Refining an antibody against an archaeal DUF2769 domain

A serine in a helical stretch near the target's N terminus lies where the heavy and light chains of the starting antibody converge, its small hydroxyl offering a hydrogen-bonding partner among lysines and greasy side chains. The target is a DUF2769 domain-containing protein from Candidatus Bathyarchaeota, possibly just one domain of it. All structures and binding outcomes here come from computational prediction, not from measurement.

Target sequence: MTTNKINKSLCICPTCPTYNECAKDNEELLYCVSGRSITCITKESGCICPACKIAENLGLTKDYFCVYGTEKKQRGLK

Starting heavy and light variable domains: VH: EVQLVQSGAEVKKPGESLKISCKGSGYSFTDSLIGWVRQMPGKGLEWMGIIDPDDSDTRYSPSFQGQVTISADKSISTAYLQWSSLKASDTAMYYCARWDLWSHSFDFWGQGTLVTVSS VL: DIQMTQSPSSLSASVGDRVTITCRASQSVYKILNWYQQKPGKAPKLLIYAGSKLQSGVPSRFSGSGSGTDFTLTISSLQPEDFATYYCQQALGESYTFGQGTKVEVK

Folding the sequences together gives this model.
Amino acid sequence: MTTNKINKSLCICPTCPTYNECAKDNEELLYCVSGRSITCITKESGCICPACKIAENLGLTKDYFCVYGTEKKQRGLK
Amino acid sequence: EVQLVQSGAEVKKPGESLKISCKGSGYSFTDSLIGWVRQMPGKGLEWMGIIDPDDSDTRYSPSFQGQVTISADKSISTAYLQWSSLKASDTAMYYCARWDLWSHSFDFWGQGTLVTVSS
Amino acid sequence: DIQMTQSPSSLSASVGDRVTITCRASQSVYKILNWYQQKPGKAPKLLIYAGSKLQSGVPSRFSGSGSGTDFTLTISSLQPEDFATYYCQQALGESYTFGQGTKVEVK
């Protein structure tokens, strides 16, 4: 599977209200691509995914990727 | 300690080429990005572009697209800014700065390289 | 592009003063707003990121507040080393835009 190049500087996850110190200490990023936080983020506290340029460039329409996983996972796609 | 050390000041004539450098130390160079910022004499800060030194993925400000080239050589922990043909209006201080992914900001800056372009 | 406007362009203050600098974005940048300090002849230095988070090593007299379009940098009690120019920066969009700067001068 060829992975499309993602410009990491566009990732705004660390500035999100739902992003916490656990996620920062574990250097978590790019939830919309890599999937949900496994250990650090368990609840919604506000979401800025609609403002994310990476999500926009990928055509994503869901949010809270850090809690619920990628758009594909959230839509139930295989 | 994190350090970004830039190449020395340059005095050039219009039409000459130039490549200035920014060497990072005290951190894993490929774990962060490097941005370039221009400051014209007496003026504010202008973001020029940013490079991921791991794969050379580069993004430019529209004002600078096609005007400069940003590159990196990760084997020597160095990023570059270059012009193929300098103009007098390129006279400025040029900073490199580390883009930290987890603060989403330029958290460490080089000392600057003064470029003077005059006849 | 997202335009950033700082107010005031300059101000005069004395040691001990409370200093407030504002930054306004042309559209919401949520909390994706950084503050930098630049002393004459020196490189900029990060003070505040994500609107209000204090960078390591920065004195607690510096604080940031705001979200959306209106942001404030406050110096609770100005010190001699705080005479400098301050810049806000949005980093939401594809172009990272700085404000034009606010120069804090000795009165």

Residues are numbered sequentially along each chain, not by an antibody numbering scheme. Antibody residues are labelled heavy or light. Each step makes one or two replacements in the template, meaning the best design so far, and is judged against it.

1. Heavy F to S at position 29, with heavy W to Y at position 102 — predicted call: worse. In CDR-H3, heavy W102 packs against target E27 and L29 and hydrogen-bonds to the E27 backbone; tyrosine keeps the packing but not the bond. In CDR-H1, heavy F29 has no lasting target contact, while the serine's backbone bonds to target K5. Heavy D52 also loses its salt bridge to target K8, and heavy D31 comes near the like-charged target E27. Either replacement could be responsible, and neither is kept.

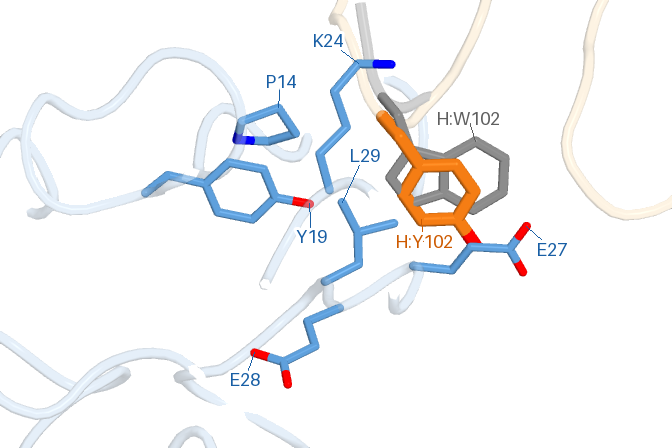
Heavy W to Y at position 102 near target E27 and L29, with the old side chain gray, the new one orange and target residues blue. Dashes in these pictures mark polar contacts in a single prediction; the text goes by what most predictions agree on, which may be fewer bonds.

2. Heavy I to Y at position 50 and heavy D to N at position 55 have this predicted consequence for complex formation: a large loss. Both CDR-H2 residues start at the margin of contact, heavy I50 grazing target S9 and heavy D55 grazing target K5. The variant has no reliable modelled pose, so there are no new contacts to read. Crowding by the tyrosine or the loss of a negative charge near a lysine might contribute. The template stands.

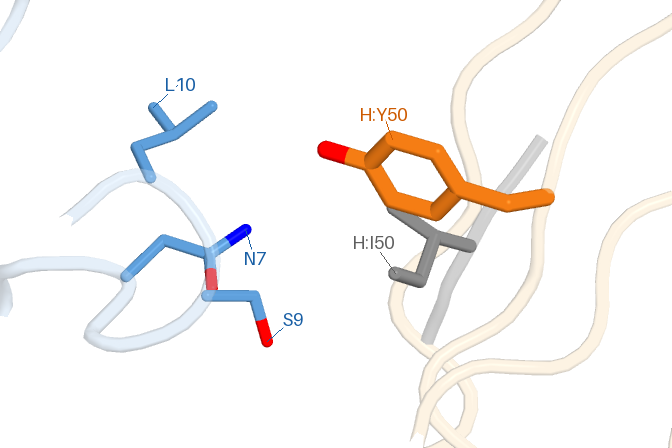
Heavy I to Y at position 50, with target N7, S9 and L10.

3. The verdict on heavy W to S at position 99, with heavy W to V at position 102, is greatly reduced predicted binding. In the template, heavy W99 rests on target S9 and heavy W102 engages the target loop at E27 and L29. Again the variant cannot be placed with confidence. Removing two large rings from CDR-H3 plausibly costs both contact surface and support for the loop, and the pair is dropped.

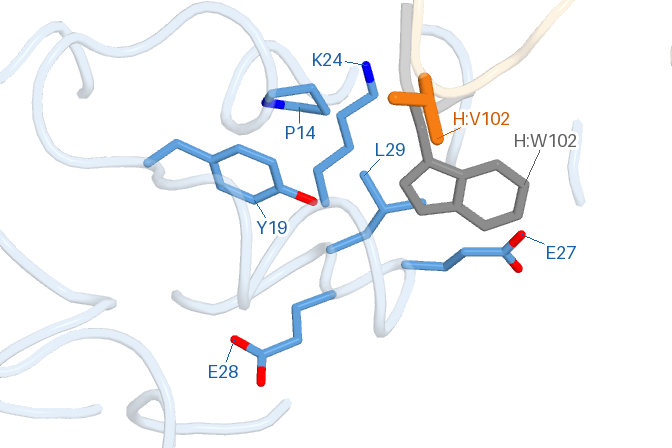
Heavy W to V at position 102, with target K24, E27 and L29.

4. Light I to P at position 32, with light S to V at position 95 — predicted call: better. The CDR-L1 proline packs against target I12 and T15, just as isoleucine does, and position 95 in CDR-L3 makes no sustained contact either way. Across the interface, the heavy T30 backbone now bonds to target K5 and heavy L33 gains packing on target K5 and I6, while heavy D52 loses its bridge to target K8. Proline restricts the backbone and may steady its loop, but the two effects cannot be separated. Both replacements enter the template.

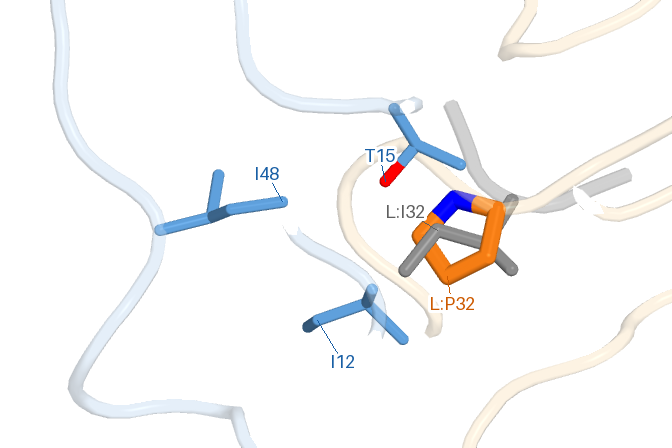
Light I to P at position 32, with target I12, T15 and I48.

5. For heavy L to F at position 101 and light L to A at position 92, the predicted consequence for the complex is a large loss. Heavy L101 in CDR-H3 spans target K5, K8, S9 and L29; phenylalanine no longer reaches L29. Light L92 in CDR-L3 packs on target A51, whereas alanine only brushes that region. Heavy W102 also loses its backbone bond to target E27. Thinner nonpolar packing on both sides is a likely cause, and the template is unchanged.

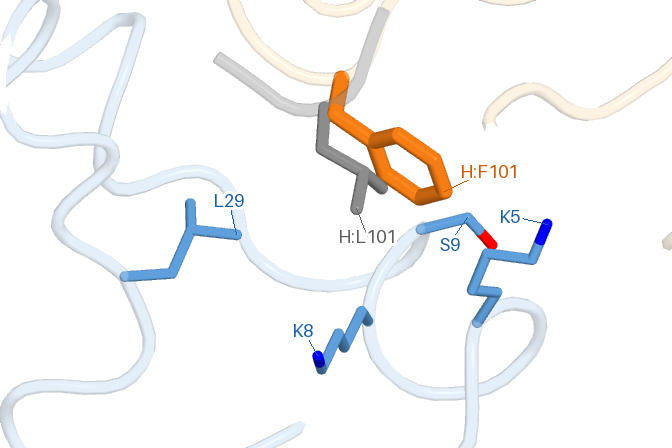
Heavy L to F at position 101, with target K5, K8, S9 and L29.

6. The verdict on heavy H to R at position 104 is sharply reduced predicted binding. This CDR-H3 histidine hydrogen-bonds to the backbone of target C11 and packs against target I12 and T15. Arginine retains all of that, adds a bond to the target S9 backbone and packs on C11, though heavy L33 leaves target I6. The contacts alone do not explain the result. A long, charged side chain may be costly to bury where a compact, often neutral ring fits. Histidine stays.

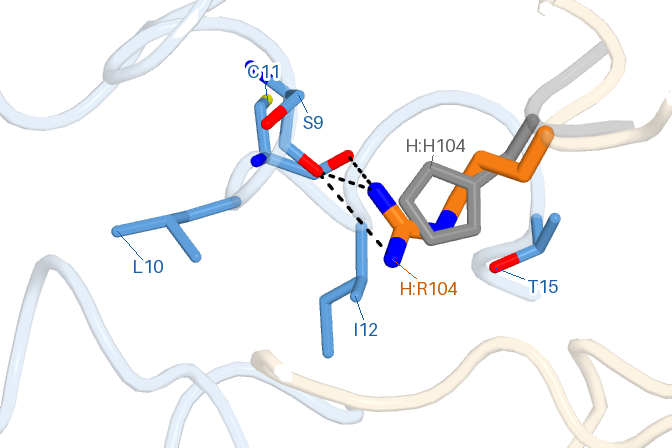
Heavy H to R at position 104, with target S9, C11, I12 and T15.

7. Heavy L to M at position 101, with light Y to F at position 49 — predicted call: much worse. Methionine holds target K8 and L29 but gives up the leucine's contacts with target K5 and S9. The framework residue light Y49 lies against target K24, and phenylalanine, lacking the hydroxyl, has no stable contact. Heavy I50 and R59 also lose their packing on target I6. Either replacement could loosen the fit, and both are set aside.

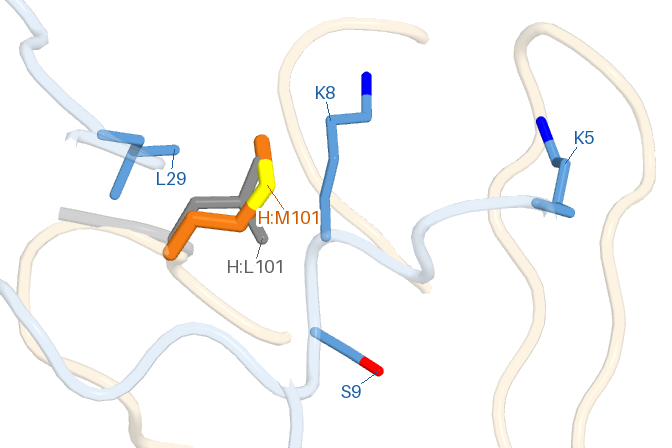
Heavy L to M at position 101, with target K5, K8, S9 and L29.

8. Heavy D to T at position 57 has this predicted consequence for complex formation: a gain. The CDR-H2 aspartate presses against target I6; threonine only skims it, and heavy D52 takes up packing there. A carboxylate is a poor partner for isoleucine, so a neutral side chain may ease the approach. That explanation is tentative, since heavy D52 is itself acidic, but the gain belongs to this single replacement, which joins the template.

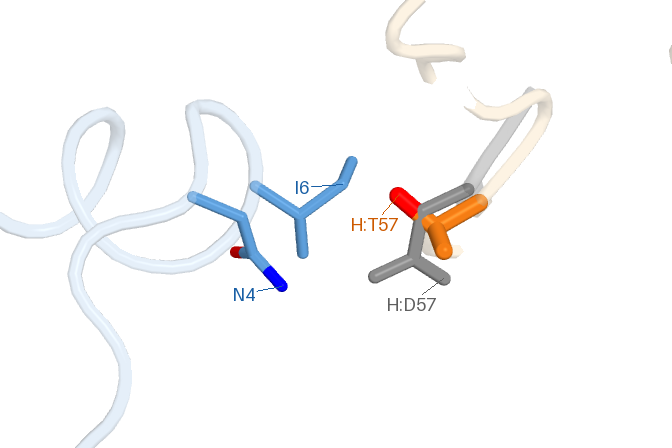
Heavy D to T at position 57, with target N4 and I6.

9. The verdict on heavy L to F at position 33, with light Y to E at position 96, is greatly reduced predicted binding. Heavy L33 in CDR-H1 nestles against target K5, I6 and S9; phenylalanine contacts K8 and S9 instead. Light Y96 in CDR-L3 lightly touches target S9, and glutamate does little more, grazing S9 and L10. The heavy T30 bond to target K5 disappears. The larger ring may displace the target helix, or the new charge may be poorly accommodated. Neither is retained.

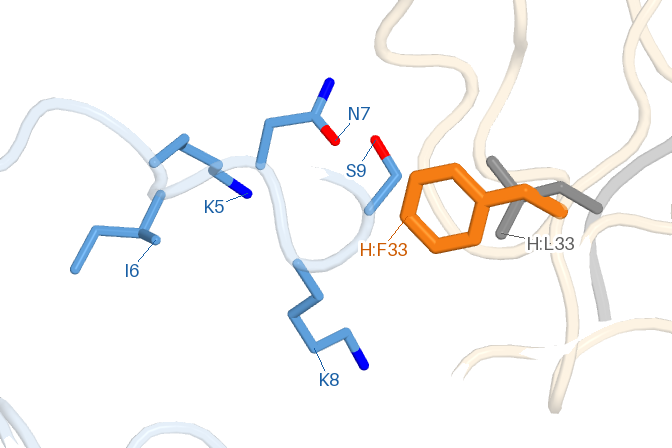
Heavy L to F at position 33, with target K5, I6, K8 and S9.

10. Heavy W to Y at position 102, now alone — predicted call: no real difference. Tyrosine gives up the hydrogen bond to the target E27 backbone but packs against both E27 and L29. That bond therefore seems dispensable when an aromatic ring still covers the loop. This casts suspicion on the position 29 replacement in step 1, although the template has changed since then. Tryptophan stays.

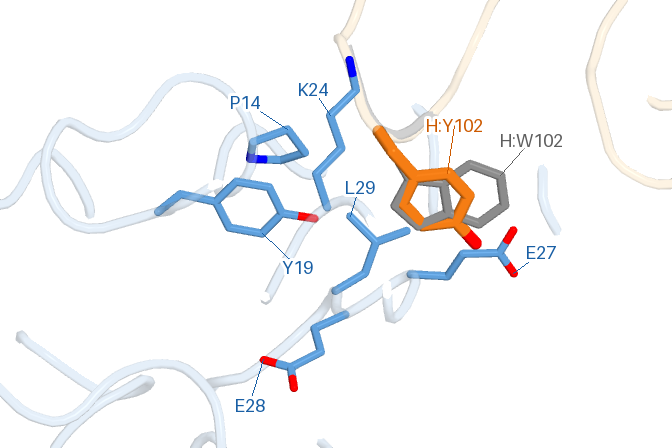
Heavy W to Y at position 102, with target K24, E27 and L29.

11. For heavy L to F at position 101 by itself, the predicted consequence for the complex is a loss. As in step 5, the ring meets target K5, K8 and S9 but misses L29, and added packing by heavy W99 and light Y30 does not compensate. Neither phenylalanine nor methionine reproduces leucine's full reach, which suggests that its branched shape matters here. Leucine remains.

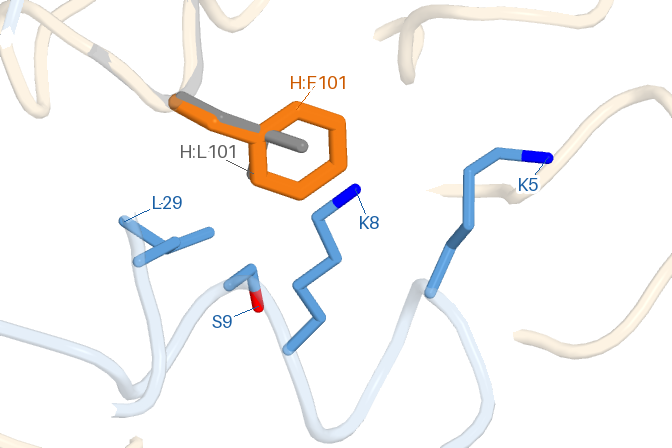
Heavy L to F at position 101, with target K5, K8, S9 and L29.

12. The verdict on heavy D to Y at position 100, with light K to G at position 31, is improved predicted binding. Heavy D100 in CDR-H3 has no persistent contact, and tyrosine just reaches target K24 and E27. Light K31 in CDR-L1 packs on target T15, P17 and I48, whereas glycine scarcely meets T15 and I48. Meanwhile light K53 gains a bond to the target Y19 backbone, and heavy T57 settles on target I6. Removing a charge from a largely nonpolar patch may help, as may the new ring; neither is tested alone. Both enter the template.

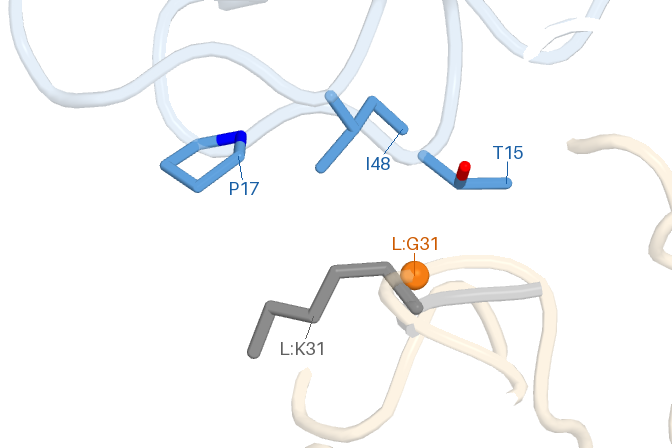
Light K to G at position 31, with target T15, P17 and I48.

13. Heavy T to S at position 58, with light P to I at position 32 — predicted call: worse. Position 58 in CDR-H2 is in marginal contact with target I6 before and after. The restored isoleucine packs on target I12 and T15 and additionally on I48, so lost contact does not account for the decline. Proline may contribute through loop shape, though the serine could also be at fault. The template holds.

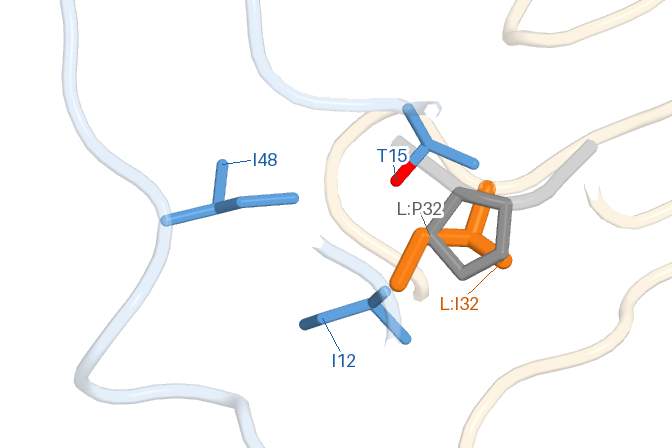
Light P to I at position 32, with target I12, T15 and I48.

14. Heavy R to L at position 59 and light A to I at position 50 have this predicted consequence for complex formation: a large loss. Heavy R59 in CDR-H2 packs on target I6 and hydrogen-bonds to the I6 backbone and to target S9. Leucine cannot make those side-chain bonds and only skirts target N7, S9 and L10. In CDR-L2, isoleucine adds target P14 to the alanine's contact with T15. Heavy T30 and L33 lose their hold on target K5, suggesting that the helix shifts, whether from the missing arginine or the added bulk. The pair is discarded.

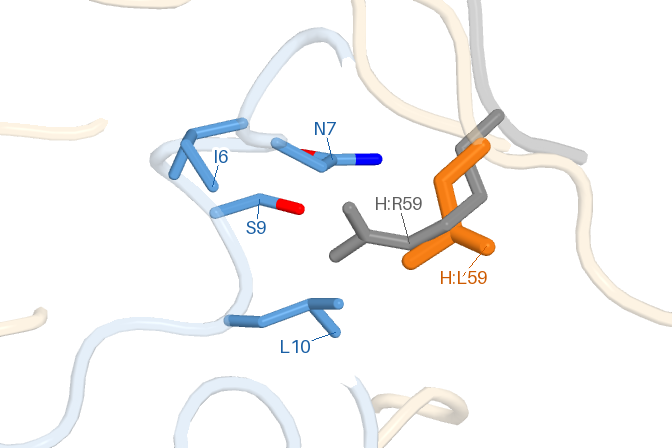
Heavy R to L at position 59, with target I6, N7, S9 and L10.

15. The verdict on heavy D to A at position 55 is essentially unchanged predicted binding. The aspartate only grazes target N4, and alanine has no regular contact; light Y96 picks up a bond to the target S9 backbone. This peripheral charge appears unnecessary, which makes the position 50 tyrosine the likelier problem in step 2, although that step uses asparagine here and an earlier template. Aspartate stays.

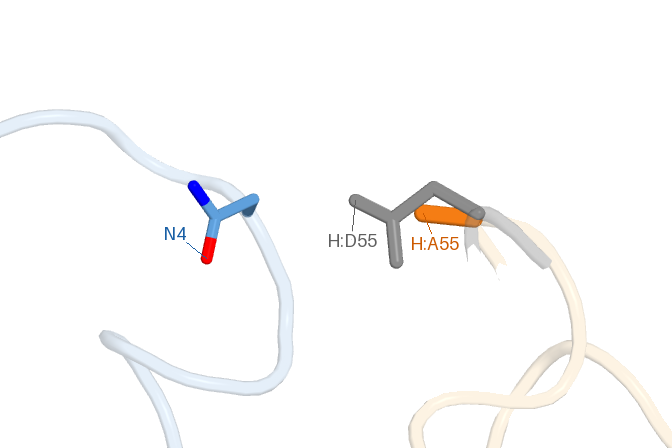
Heavy D to A at position 55, with target N4.

16. Heavy S to R at position 103, with light P to D at position 32 — predicted call: much worse. Heavy S103 in CDR-H3 lies at the edge of target P14 and K24, and arginine puts a positive charge close to that lysine. Aspartate keeps the proline's contact with target T15 but loses the hydrophobic I12. Heavy T57 and R59 also stop packing on target I6. Charge repulsion and lost nonpolar contact are both plausible costs, and neither replacement is kept.

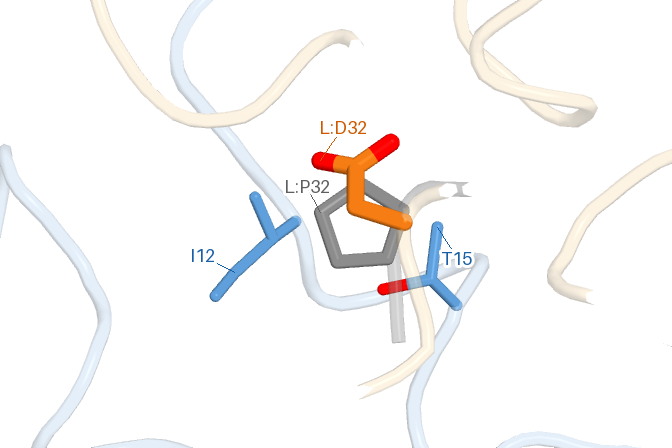
Light P to D at position 32, with target I12 and T15.

17. For light P to L at position 32 and light L to F at position 92, the predicted consequence for the complex is a large loss. Leucine at 32 still packs against target I12 and T15. Light L92 bridges target I12 and A51, but phenylalanine retains only A51. Heavy L33 comes off target K5 and I6, and heavy D52 returns to target K8, resembling the starting arrangement. The bulkier pair may alter how the whole target sits. The template is unchanged.

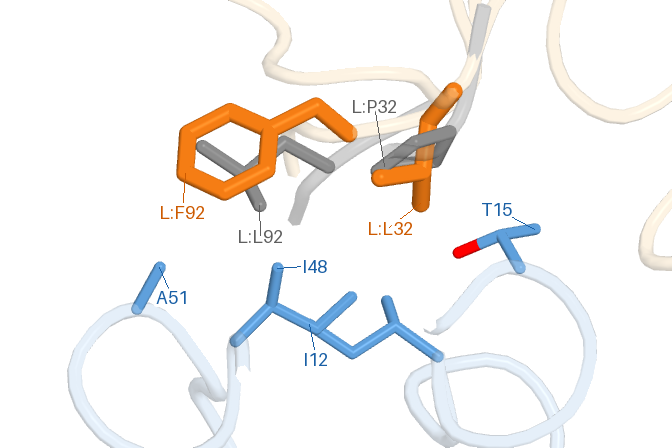
Light P to L at position 32 and light L to F at position 92, with target I12, T15, I48 and A51.

18. The verdict on light G to N at position 31, with light P to I at position 32, is reduced predicted binding. Asparagine forms a bond to the target T15 backbone that glycine lacks, and isoleucine again adds target I48 to its contacts with I12 and T15. These extra contacts leave the decline unexplained. Together with step 13, it hints that the backbone shape around proline matters more than added packing. Glycine and proline stay.

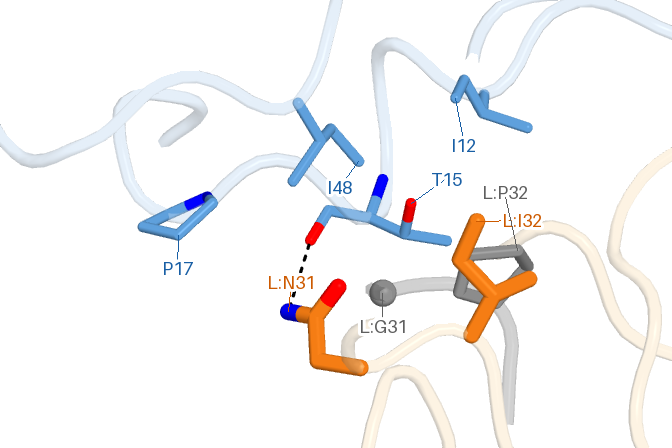
Light P to I at position 32 and light G to N at position 31, with target I12, T15, P17 and I48.

The best design overall is the template from step 12. It carries heavy T57 and Y100 and light G31, P32 and V95, has a confidently modelled interface, and is predicted to bind far better than the start.

Final heavy and light variable domains: VH: EVQLVQSGAEVKKPGESLKISCKGSGYSFTDSLIGWVRQMPGKGLEWMGIIDPDDSTTRYSPSFQGQVTISADKSISTAYLQWSSLKASDTAMYYCARWYLWSHSFDFWGQGTLVTVSS VL: DIQMTQSPSSLSASVGDRVTITCRASQSVYGPLNWYQQKPGKAPKLLIYAGSKLQSGVPSRFSGSGSGTDFTLTISSLQPEDFATYYCQQALGEVYTFGQGTKVEVK

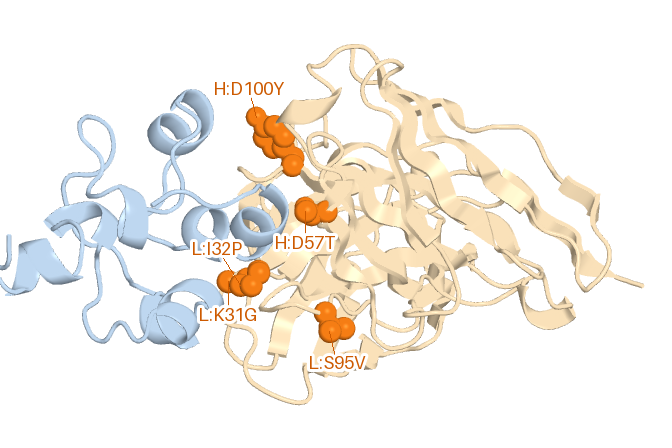
The whole final complex, with the target pale blue, the antibody pale orange and side chains that differ from the start shown as orange spheres.

Against this target, the predictions favor a close fit around the helical stretch containing K5, I6, K8 and S9. Leucines at heavy 33 and 101 supply nonpolar packing, with heavy L101 also reaching target L29. Heavy R59 provides hydrogen bonds, heavy D52 pairs with target K5, and neutral threonine is preferred to aspartate at heavy 57, beside target I6. The target loop at E27 and L29 accepts either tryptophan or tyrosine at heavy 102.

Around target I12 and T15, the predictions favor compact side chains: histidine at heavy 104, proline beside glycine at light 32 and 31, and leucine at light 92 extending to target A51. Light Y49 offers a hydrogen bond to target K24. The light-chain preferences rest on paired replacements and are less certain.

The clearest things to avoid are arginine at heavy 104 and phenylalanine at heavy 101, each unfavorable alone. Paired replacements also caution against bulky rings at heavy 33 and 50 or light 92, stripping both CDR-H3 tryptophans, a positive charge beside target K24 and an acid at light 32. Throughout, the predictions reward fitting shape and well-placed charge more consistently than additional contacts.